The target is a bacterial cytoplasmic protein, or possibly one domain of it.

Target sequence: MDKYDLTAAHEAARFNRDVLEKNSKCGCFYCLKIFSPAEIEEWCPEQDEDEEVTAICPYCGIDAILPESADYPLTDEFLGAMQERWF

Starting nanobody, numbered sequentially along the chain: QVQLVESGGGLVQAGGSLRLSCAASGSSSIPNLMGWYRQAPGKQREVVATSISNGLTNYADSVKGRFTISRDNDKNTVDLQMNNLKPEDTADYYCRALNARRLSDHEDYWGQGTQVTVSS

The two are predicted to dock like this:
Amino acid sequence: MDKYDLTAAHEAARFNRDVLEKNSKCGCFYCLKIFSPAEIEEWCPEQDEDEEVTAICPYCGIDAILPESADYPLTDEFLGAMQERWF
Amino acid sequence: QVQLVESGGGLVQAGGSLRLSCAASGSSSIPNLMGWYRQAPGKQREVVATSISNGLTNYADSVKGRFTISRDNDKNTVDLQMNNLKPEDTADYYCRALNARRLSDHEDYWGQGTQVTVSS
């Protein structure tokens, strides 16, 4: 776990609509579900912008969705470490 | 404020069972996620099991099929039934209550921990 940058991964939870629409897998680091981005039904705007750019988890309602990335594994262990660090 | 009181830890032989219990108290607090975490000597703390008020649960792979989390929203308690215990389950076990609306808006509470020792 020490080899992954949890701060950098946190940034992937925002402004992630374009990336998620191209991914086949994502994970929520609040509820720890790993699932298909096709299940995402709700998106929210950021910083007073009207454009809905950030995913909301369909299972728990929290905006803590990580897309696929070469920089971190989408595993229960990694999502659990993110939950502990950021929540 | 939420306070967490854990109970149920102790010494047990391998193959045995223990039930941990955690009660959350606070007059206006209703945490939406409660869970159990553990830390073995020399290791990082890890998630064991979580339960969200909507019924969603998660388990670490290492405990699936052996541990069961259960939650009573009326009493604000969360229990962990630990069956078929192994020496590798030896750790301090911590209750956590995590109330969140968004990633940027959350409250996090931890209990003091209860020791579980599994002898072979």
């Amino acid at each position: 776990m020490d080899k992954y940058d949890l701060t950098a991964a946190h940034e992937a939870a925002r402004f992630n609509r374009d990336v998620l629409e191209k991914n086949s897998k994502c994970g929520c680091f609040y509820c720890l579900k790993i699932f298909s981005p096709a299940e995402i039904e709700e998106w929210c705007p950021e910083q007073d912008e009207d454009e809905e750019v950030t995913a909301i988890c369909p299972y728990c309602g929290i905006d803590a969705i990580l897309p696929e990335s070469a920089d971190y594994p989408l595993t229960d262990e990694f999502l659990g470490a993110m939950q502990e660090r950021w929540f | 404020q939420v306070q967490l009181v854990e109970s149920g830890g102790g010494l047990v032989q391998a193959g045995g069972s223990l039930r941990l219990s955690c009660a959350a108290s606070g007059s206006s607090s209703i945490p939406n996620l409660m869970g159990w975490y553990r830390q073995a000597p020399g290791k990082q703390r890890e998630v064991v099991a979580t339960s969200i008020s909507n019924g969603l649960t998660n388990y670490a792979d290492s405990v699936k099929g052996r541990f069961t989390i259960s939650r009573d929203n009326d009493k604000n308690t969360v229990d962990l039934q630990m069956n078929n215990l192994k020496p590798e389950d030896t750790a301090d076990y911590y209750c956590r209550a995590l109330n969140a609306r968004r990633l940027s808006d959350h409250e996090d509470y931890w209990g003091q921990g209860t020791q579980v020792t599994v002898s072979s």

All structures and binding effects described here are predicted by computation, not measured in a laboratory.

## Round 1: N32W/L56Q

In the starting nanobody, N32 in CDR1 hydrogen-bonds to the target's Y30, and L56 in CDR2 rests against the target's C31, K33 and Y59. The N32W/L56Q variant scores below the starting design and is set aside. It has no reliable modelled complex. Either the bulky tryptophan or the loss of leucine's nonpolar surface could be responsible.

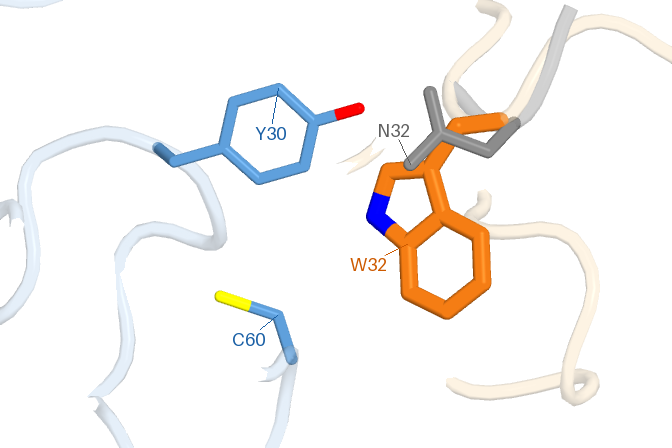
N32W near the target's Y30 and C60, with the variant laid onto the earlier pose; close-ups show the old side chain in gray, the new in orange and target residues in blue. Here and below, any dashes link polar atoms that lie close in one sampled model; a bond that most other predictions lack is treated as absent in the text.

## Round 2: N58Q/L103F

The binder's N58, in CDR2, touches the target's L32. L103, in CDR3, nestles against the target's H10, F29 and F87, while its backbone hydrogen-bonds to D63. N58Q/L103F is a far poorer predicted binder and is dropped. Its placement on the target is uncertain. A phenyl ring may be too large for leucine's niche, though the longer side chain at 58 could also contribute.

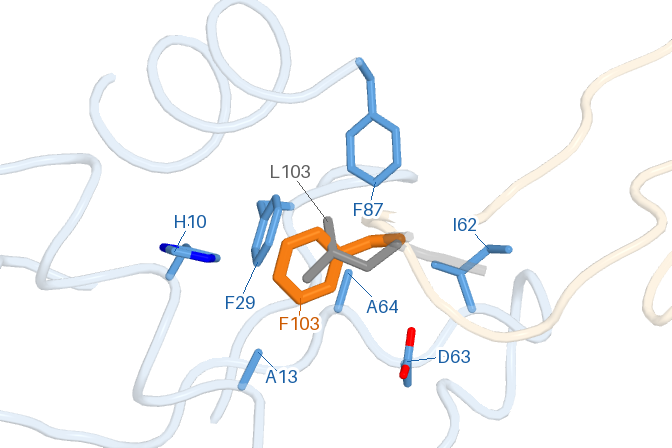
L103F among target residues including H10, F29, D63 and F87.

## Round 3: S29F

S29F puts an aromatic ring at a CDR1 position that has no consistent contact with the target. The edit is predicted to impair binding, so serine stays. No dependable pose emerges, and the contacts do not explain the loss.

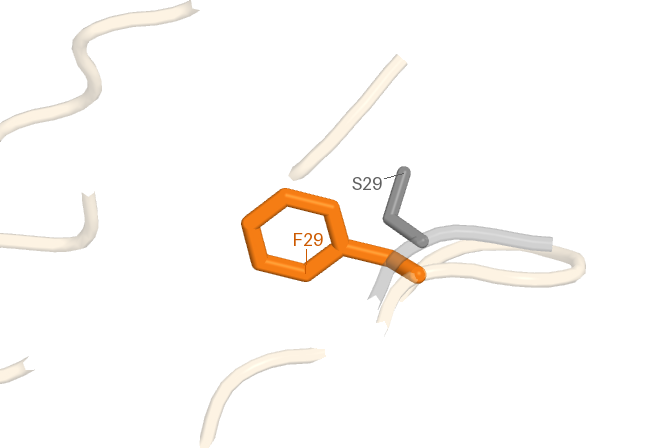
S29F laid onto the earlier pose, with no target residue close enough to be drawn.

## Round 4: P31F

The binder's P31, also in CDR1, likewise makes no lasting contact with the target. P31F scores below the starting design and is discarded. The variant cannot be placed with confidence. Contacts offer no explanation, but proline restricts the backbone and may help shape the loop that presents N32 and L33.

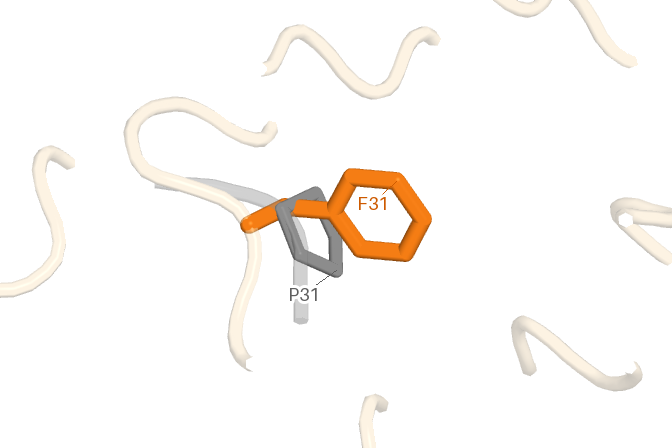
P31F, with no target residue near enough to be shown.

## Round 5: L98F

L98, in CDR3, lies against the target's Y30 and F87 and hydrogen-bonds to Y30 through its backbone. With L98F, the nanobody is predicted to bind much more weakly, and the edit is rejected. No convincing complex is found. Although a ring might seem a natural partner for aromatic neighbors, there may be too little room between them.

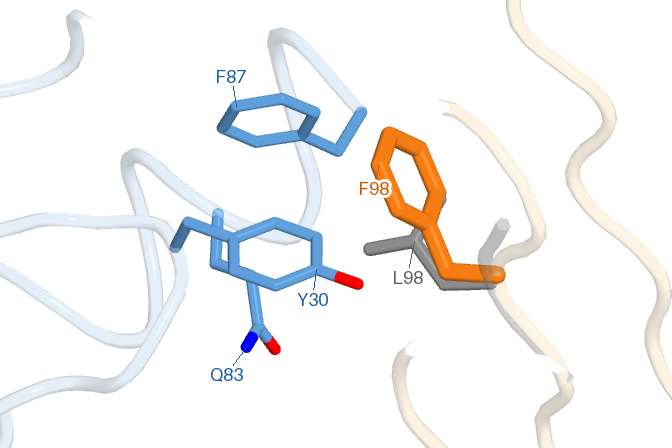
L98F laid onto the earlier pose, beside the target's Y30, Q83 and F87.

## Round 6: L98D

L98D replaces the same leucine, next to the target's Y30 and F87, with a short acidic side chain. Predicted binding is about unchanged, and the starting design remains the best design so far.

The pose shifts, however, with D98 hydrogen-bonding to Y30. The binder's N32 and T50 gain hydrogen bonds to the target backbone at G61 and Y59, respectively, and its L33 meets C60. Meanwhile, the bonds from the binder's N32, Y37 and Q44 to the target's Y30, Q83 and D2 disappear. The gains and losses seem to cancel.

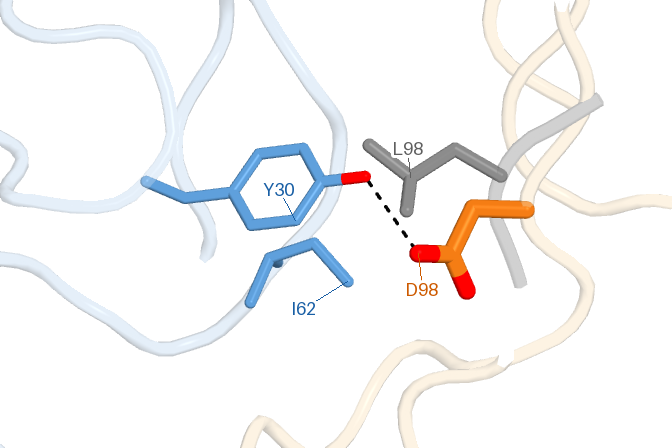
L98D near the target's Y30 and I62, with the old binder laid onto the new pose.

## Round 7: N32L/N58V

N32L/N58V makes two binder asparagines nonpolar: N32, which hydrogen-bonds to the target's Y30, and N58, which touches its L32. The pair is expected to hurt greatly and is not kept. The model yields no trustworthy arrangement. Leucine's side chain cannot replace the hydrogen bond to Y30, which is a plausible cause, but the effect of valine cannot be separated from it.

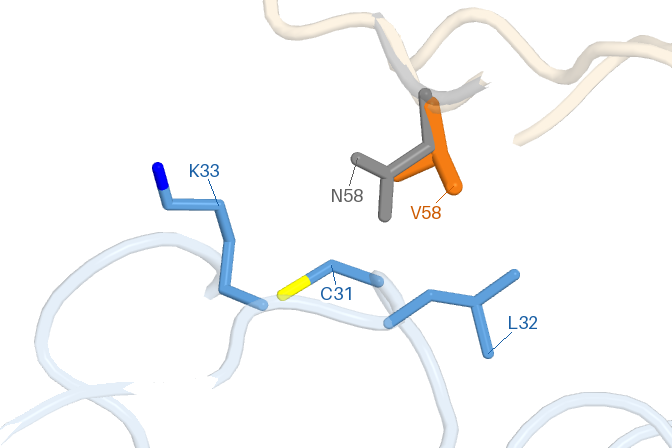
N58V laid onto the earlier pose, near the target's C31, L32 and K33.

## Round 8: I30T/N58Y

The binder's I30, in CDR1, has no regular partner on the target, while N58 contacts L32. I30T/N58Y is predicted to improve binding and becomes the best design so far.

T30 still makes no persistent contact. Y58 keeps the contact with the target's L32 and also reaches D76. A tyrosine ring can cover a nonpolar side chain while its hydroxyl tolerates polar surroundings, which may suit this mixed surface. That makes N58Y the likelier contributor, though neither edit is tested alone.

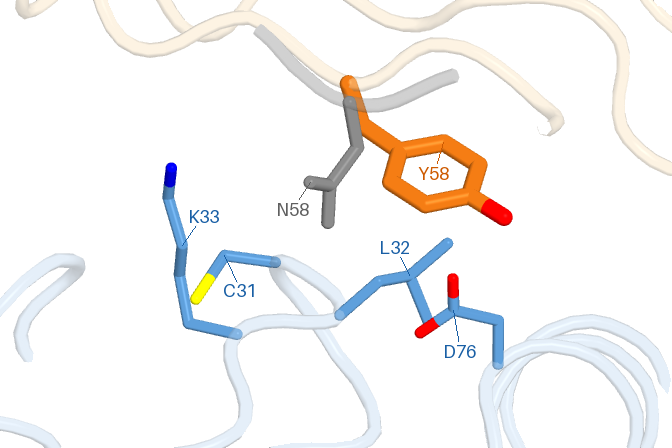
N58Y beside the target's C31, L32, K33 and D76.

## Round 9: L56F/R96G

In the best design so far, L56 leans on the target's K33. R96, in CDR3, hydrogen-bonds to the target's Q83 and to the backbone of F87. L56F/R96G scores far below that design and is abandoned. Its binding mode is unresolved. Glycine removes arginine's hydrogen-bond donors and its positive charge, a probable cost against an acidic target, although the ring at 56 may also interfere.

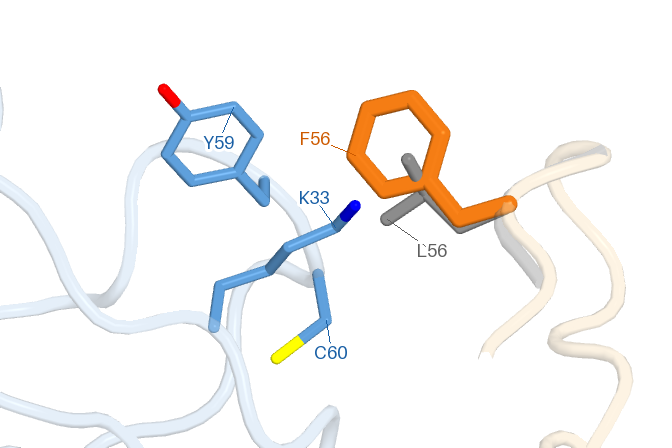
L56F laid onto the earlier pose, near the target's K33, Y59 and C60.

## Round 10: I52Y/L98V

I52, in CDR2, sits against the target's Y30 and C31, and L98 contacts Y30 and F87. The I52Y/L98V variant is predicted to bind more tightly. It is now the best design so far, with both edits added to I30T/N58Y.

Y52 retains isoleucine's contacts and adds hydrogen bonds to the target's Q83 and the backbone of Y30. The smaller V98 still touches Y30, but loses the F87 contact and its backbone hydrogen bond. Tyrosine's combination of packing and polar bonding probably helps, and valine may make room for it, but the gain belongs to the pair.

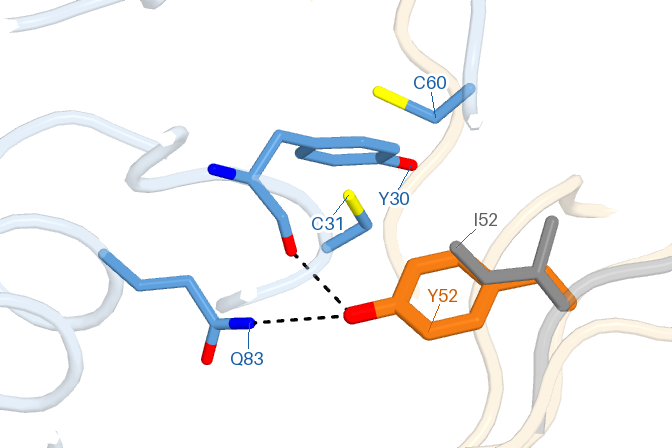
I52Y with the target's Y30, C31, C60 and Q83.

## Round 11: R96W/V98M

R96W/V98M alters the CDR3 arginine that bonds to the target's Q83 and F87, along with the valine touching Y30. The result is a much poorer predicted binder, and neither edit is retained. No well-defined complex forms in the model. Tryptophan is unlikely to reproduce arginine's bonding, and methionine may crowd Y30. Both variants lacking R96 fare badly, though each carries a second edit.

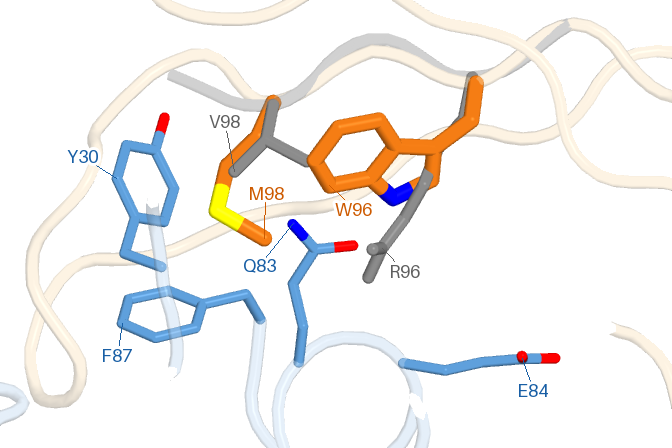
R96W/V98M laid onto the earlier pose, beside the target's Y30, Q83, E84 and F87.

## Round 12: L103Y

The binder's L103 is surrounded by the target's H10, F29, D63 and F87, with a backbone hydrogen bond to D63. L103Y is predicted to impair binding severely, so leucine remains. The variant finds no reliable position. Together with the phenylalanine variant in round 2, this suggests a niche that fits a branched aliphatic side chain but not an aromatic ring.

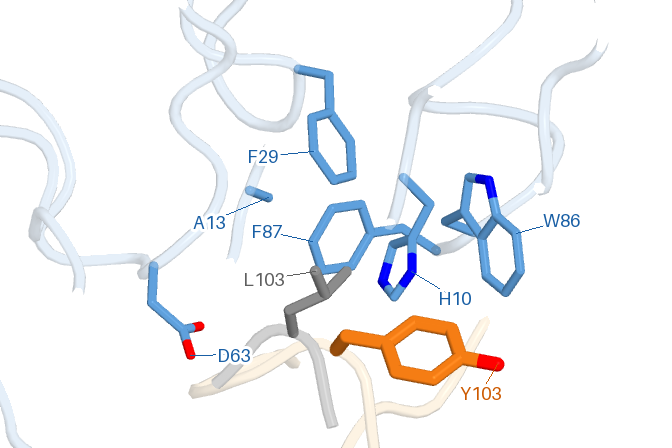
L103Y among target residues including H10, F29, D63 and F87.

## Round 13: D108S

D108, in CDR3, lies against the target's F87. D108S scores above the best design so far and takes its place.

Serine only grazes F87, so added packing does not account for the gain. More likely, it helps to remove a negative charge from beside a nonpolar ring on an already acidic target. A smaller side chain may also leave the neighboring R96 freer to make its bonds.

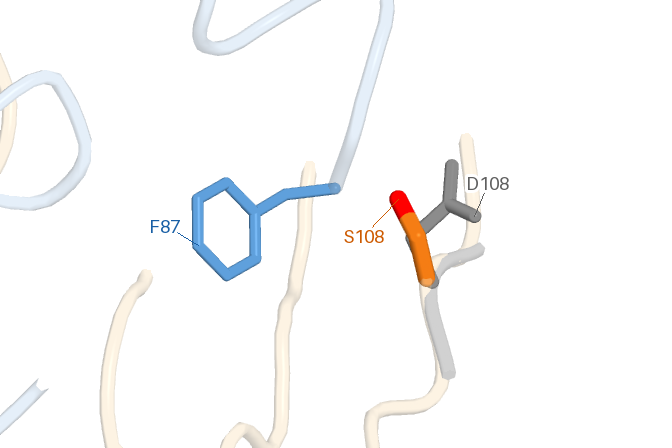
D108S next to the target's F87.

## Round 14: N32L

The binder's N32 now both hydrogen-bonds to the target's Y30 and presses against it. N32L alone is expected to hurt substantially and is not adopted. The pose becomes uncertain. Because leucine is close to asparagine in size, the loss points to a need for the polar amide. This edit may also account for much of the decline in round 7.

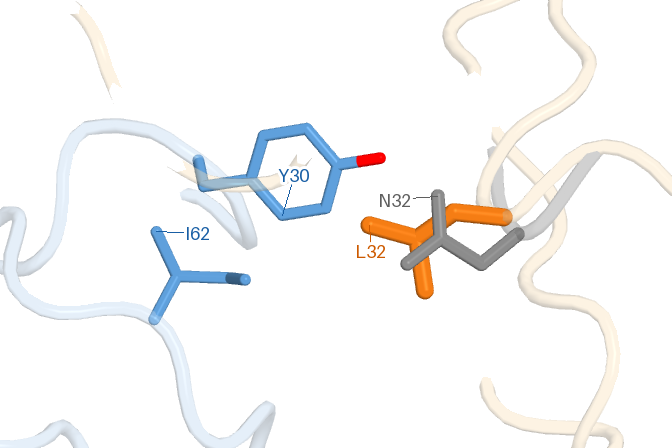
N32L laid onto the earlier pose, near the target's Y30 and I62.

## Round 15: Y58S/R102M

The binder's Y58 covers the target's L32 and D76. R102, in CDR3, forms salt bridges with the target's E46 and D63 and lies along the latter. Y58S/R102M is predicted to bind far more weakly and is set aside. No credible pose is obtained. Serine lacks tyrosine's reach, and methionine is long like arginine but uncharged, so either edit could be costly.

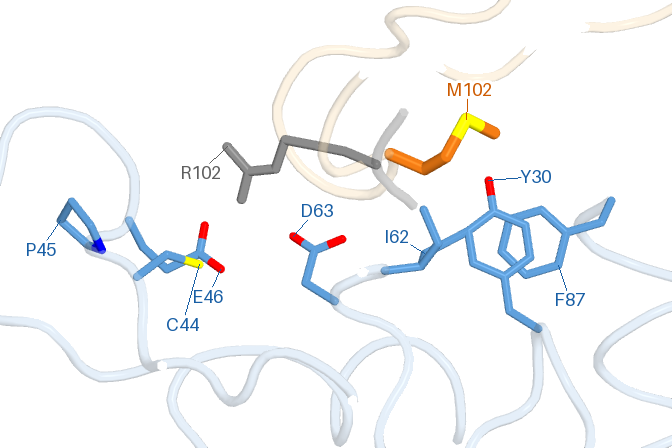
R102M among target residues including E46, I62 and D63.

## Round 16: Y52D/L56H

In CDR2, Y52 contacts the target's Y30 and C31 and hydrogen-bonds to Q83 and the Y30 backbone, while L56 now rests on Y59. Y52D/L56H scores well below the best design so far, a large loss, and is dropped.

D52 and H56 only brush the target's Y59. The binder's N32 also stops packing against Y30, and its N54 loses a hydrogen bond to the Y59 backbone. Short, polar replacements appear to loosen this whole patch, including contacts made by unedited residues.

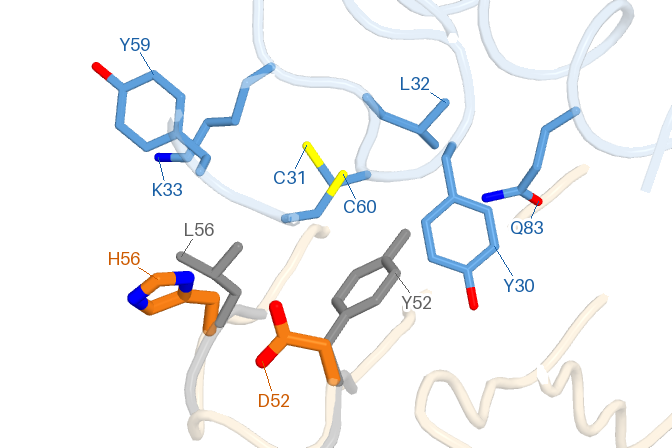
Y52D/L56H with target residues including Y30, C31, Y59 and Q83.

## Round 17: Y52R/Y58Q

Y52R/Y58Q replaces both introduced CDR2 tyrosines, one contacting the target's Y30, C31 and Q83, the other its L32 and D76. The edits are predicted to impair binding sharply, and both tyrosines stay. The model settles on no dependable complex. Arginine and glutamine can hydrogen-bond, but their flexible chains probably substitute poorly for rigid rings; their separate effects are unknown.

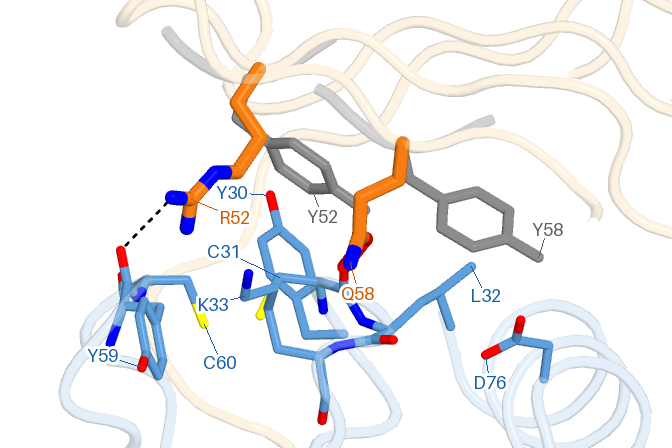
Y52R/Y58Q with target residues including Y30, C31, L32 and D76.

## Round 18: L33I/R102P

L33, in CDR1, touches the target's Y30, and R102 pairs with its E46 and D63. L33I/R102P gives a far poorer predicted binder and is rejected. Its orientation on the target is unclear. Proline removes the salt bridges and constrains the backbone just before L103, making it the stronger suspect, although isoleucine's different branching could also disturb the fit against Y30.

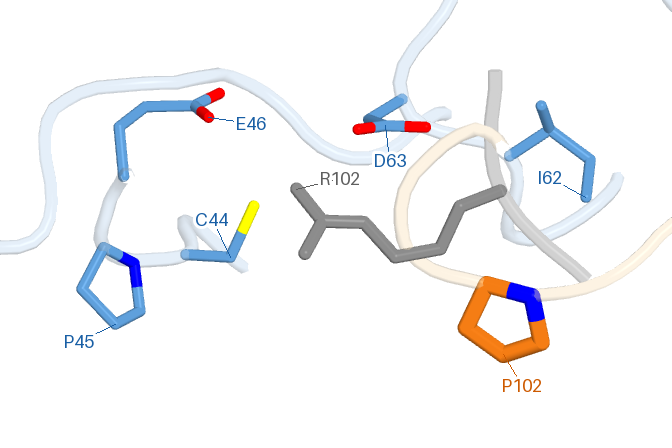
R102P laid onto the earlier pose, near target residues including E46 and D63.

## Round 19: S108L

The binder's S108 makes only glancing contact with the target's F87. S108L is expected to hurt considerably, so serine is kept.

L108 does lie against F87, and the binder's V98 and Y37 gain contacts with the target's F87 and E84, respectively. However, R96 loses its hydrogen bond to Q83. The extra packing may come at the expense of a more valuable polar interaction. Of the residues tried at 108, the small, neutral one fares best.

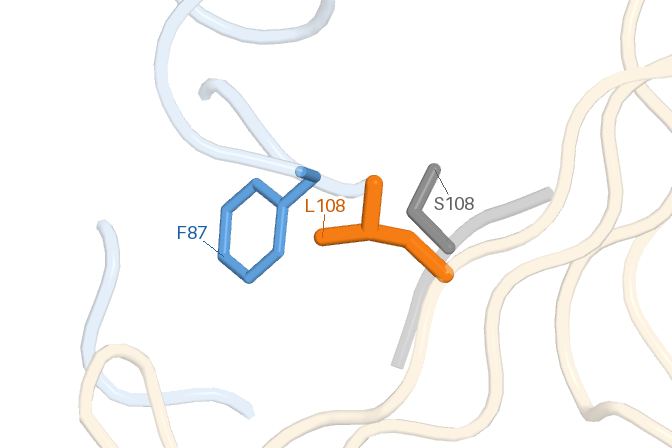
S108L next to the target's F87.

## The final design

The best design overall comes from round 13 and carries I30T/I52Y/N58Y/L98V/D108S. It scores far above the starting nanobody, and its interface is predicted with confidence.

Final sequence: QVQLVESGGGLVQAGGSLRLSCAASGSSSTPNLMGWYRQAPGKQREVVATSYSNGLTYYADSVKGRFTISRDNDKNTVDLQMNNLKPEDTADYYCRAVNARRLSDHESYWGQGTQVTVSS

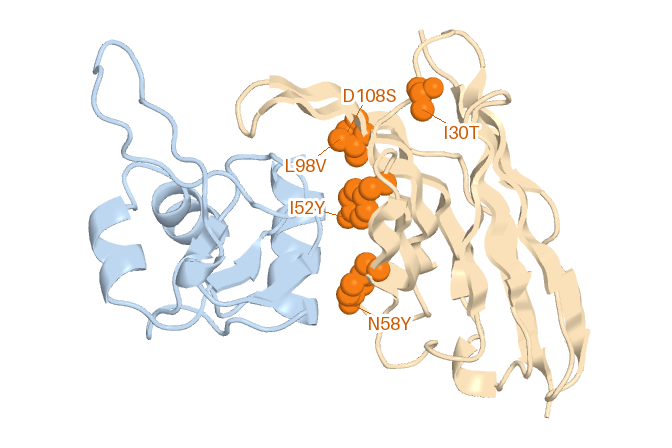
The final complex, with the target in pale blue, the binder in pale orange and side chains that differ from the start as orange spheres.

## What this target wants from a binder

The modelled interface centers on the target's Y30 and F87. Around Y30, the predictions favor a hydrogen-bonding asparagine at binder position 32, leucine at 33, tyrosine at 52 and a compact residue such as valine at 98. Nearby, N54 and L56 hold the target's Y59, and tyrosine at 58 spans L32 and D76. Both tyrosines arrive with companion edits, so their individual value is inferred.

Around F87, the predictions favor leucine at 103 and a small, neutral residue at 108, with A100 and H106 adding contacts. They also favor keeping R96 for hydrogen bonds to Q83 and F87, and R102 for salt bridges with E46 and D63, although neither is edited alone. The framework residues Y37, Q44, R45, V47 and W110 contact the target too, but go untested.

The predictions argue against aromatic rings at 98 or 103, leucine at 32 or 108, and phenylalanine at the noncontacting positions 29 and 31. Overall, they favor added bulk where it extends contact while preserving the surrounding hydrogen bonds and salt bridges.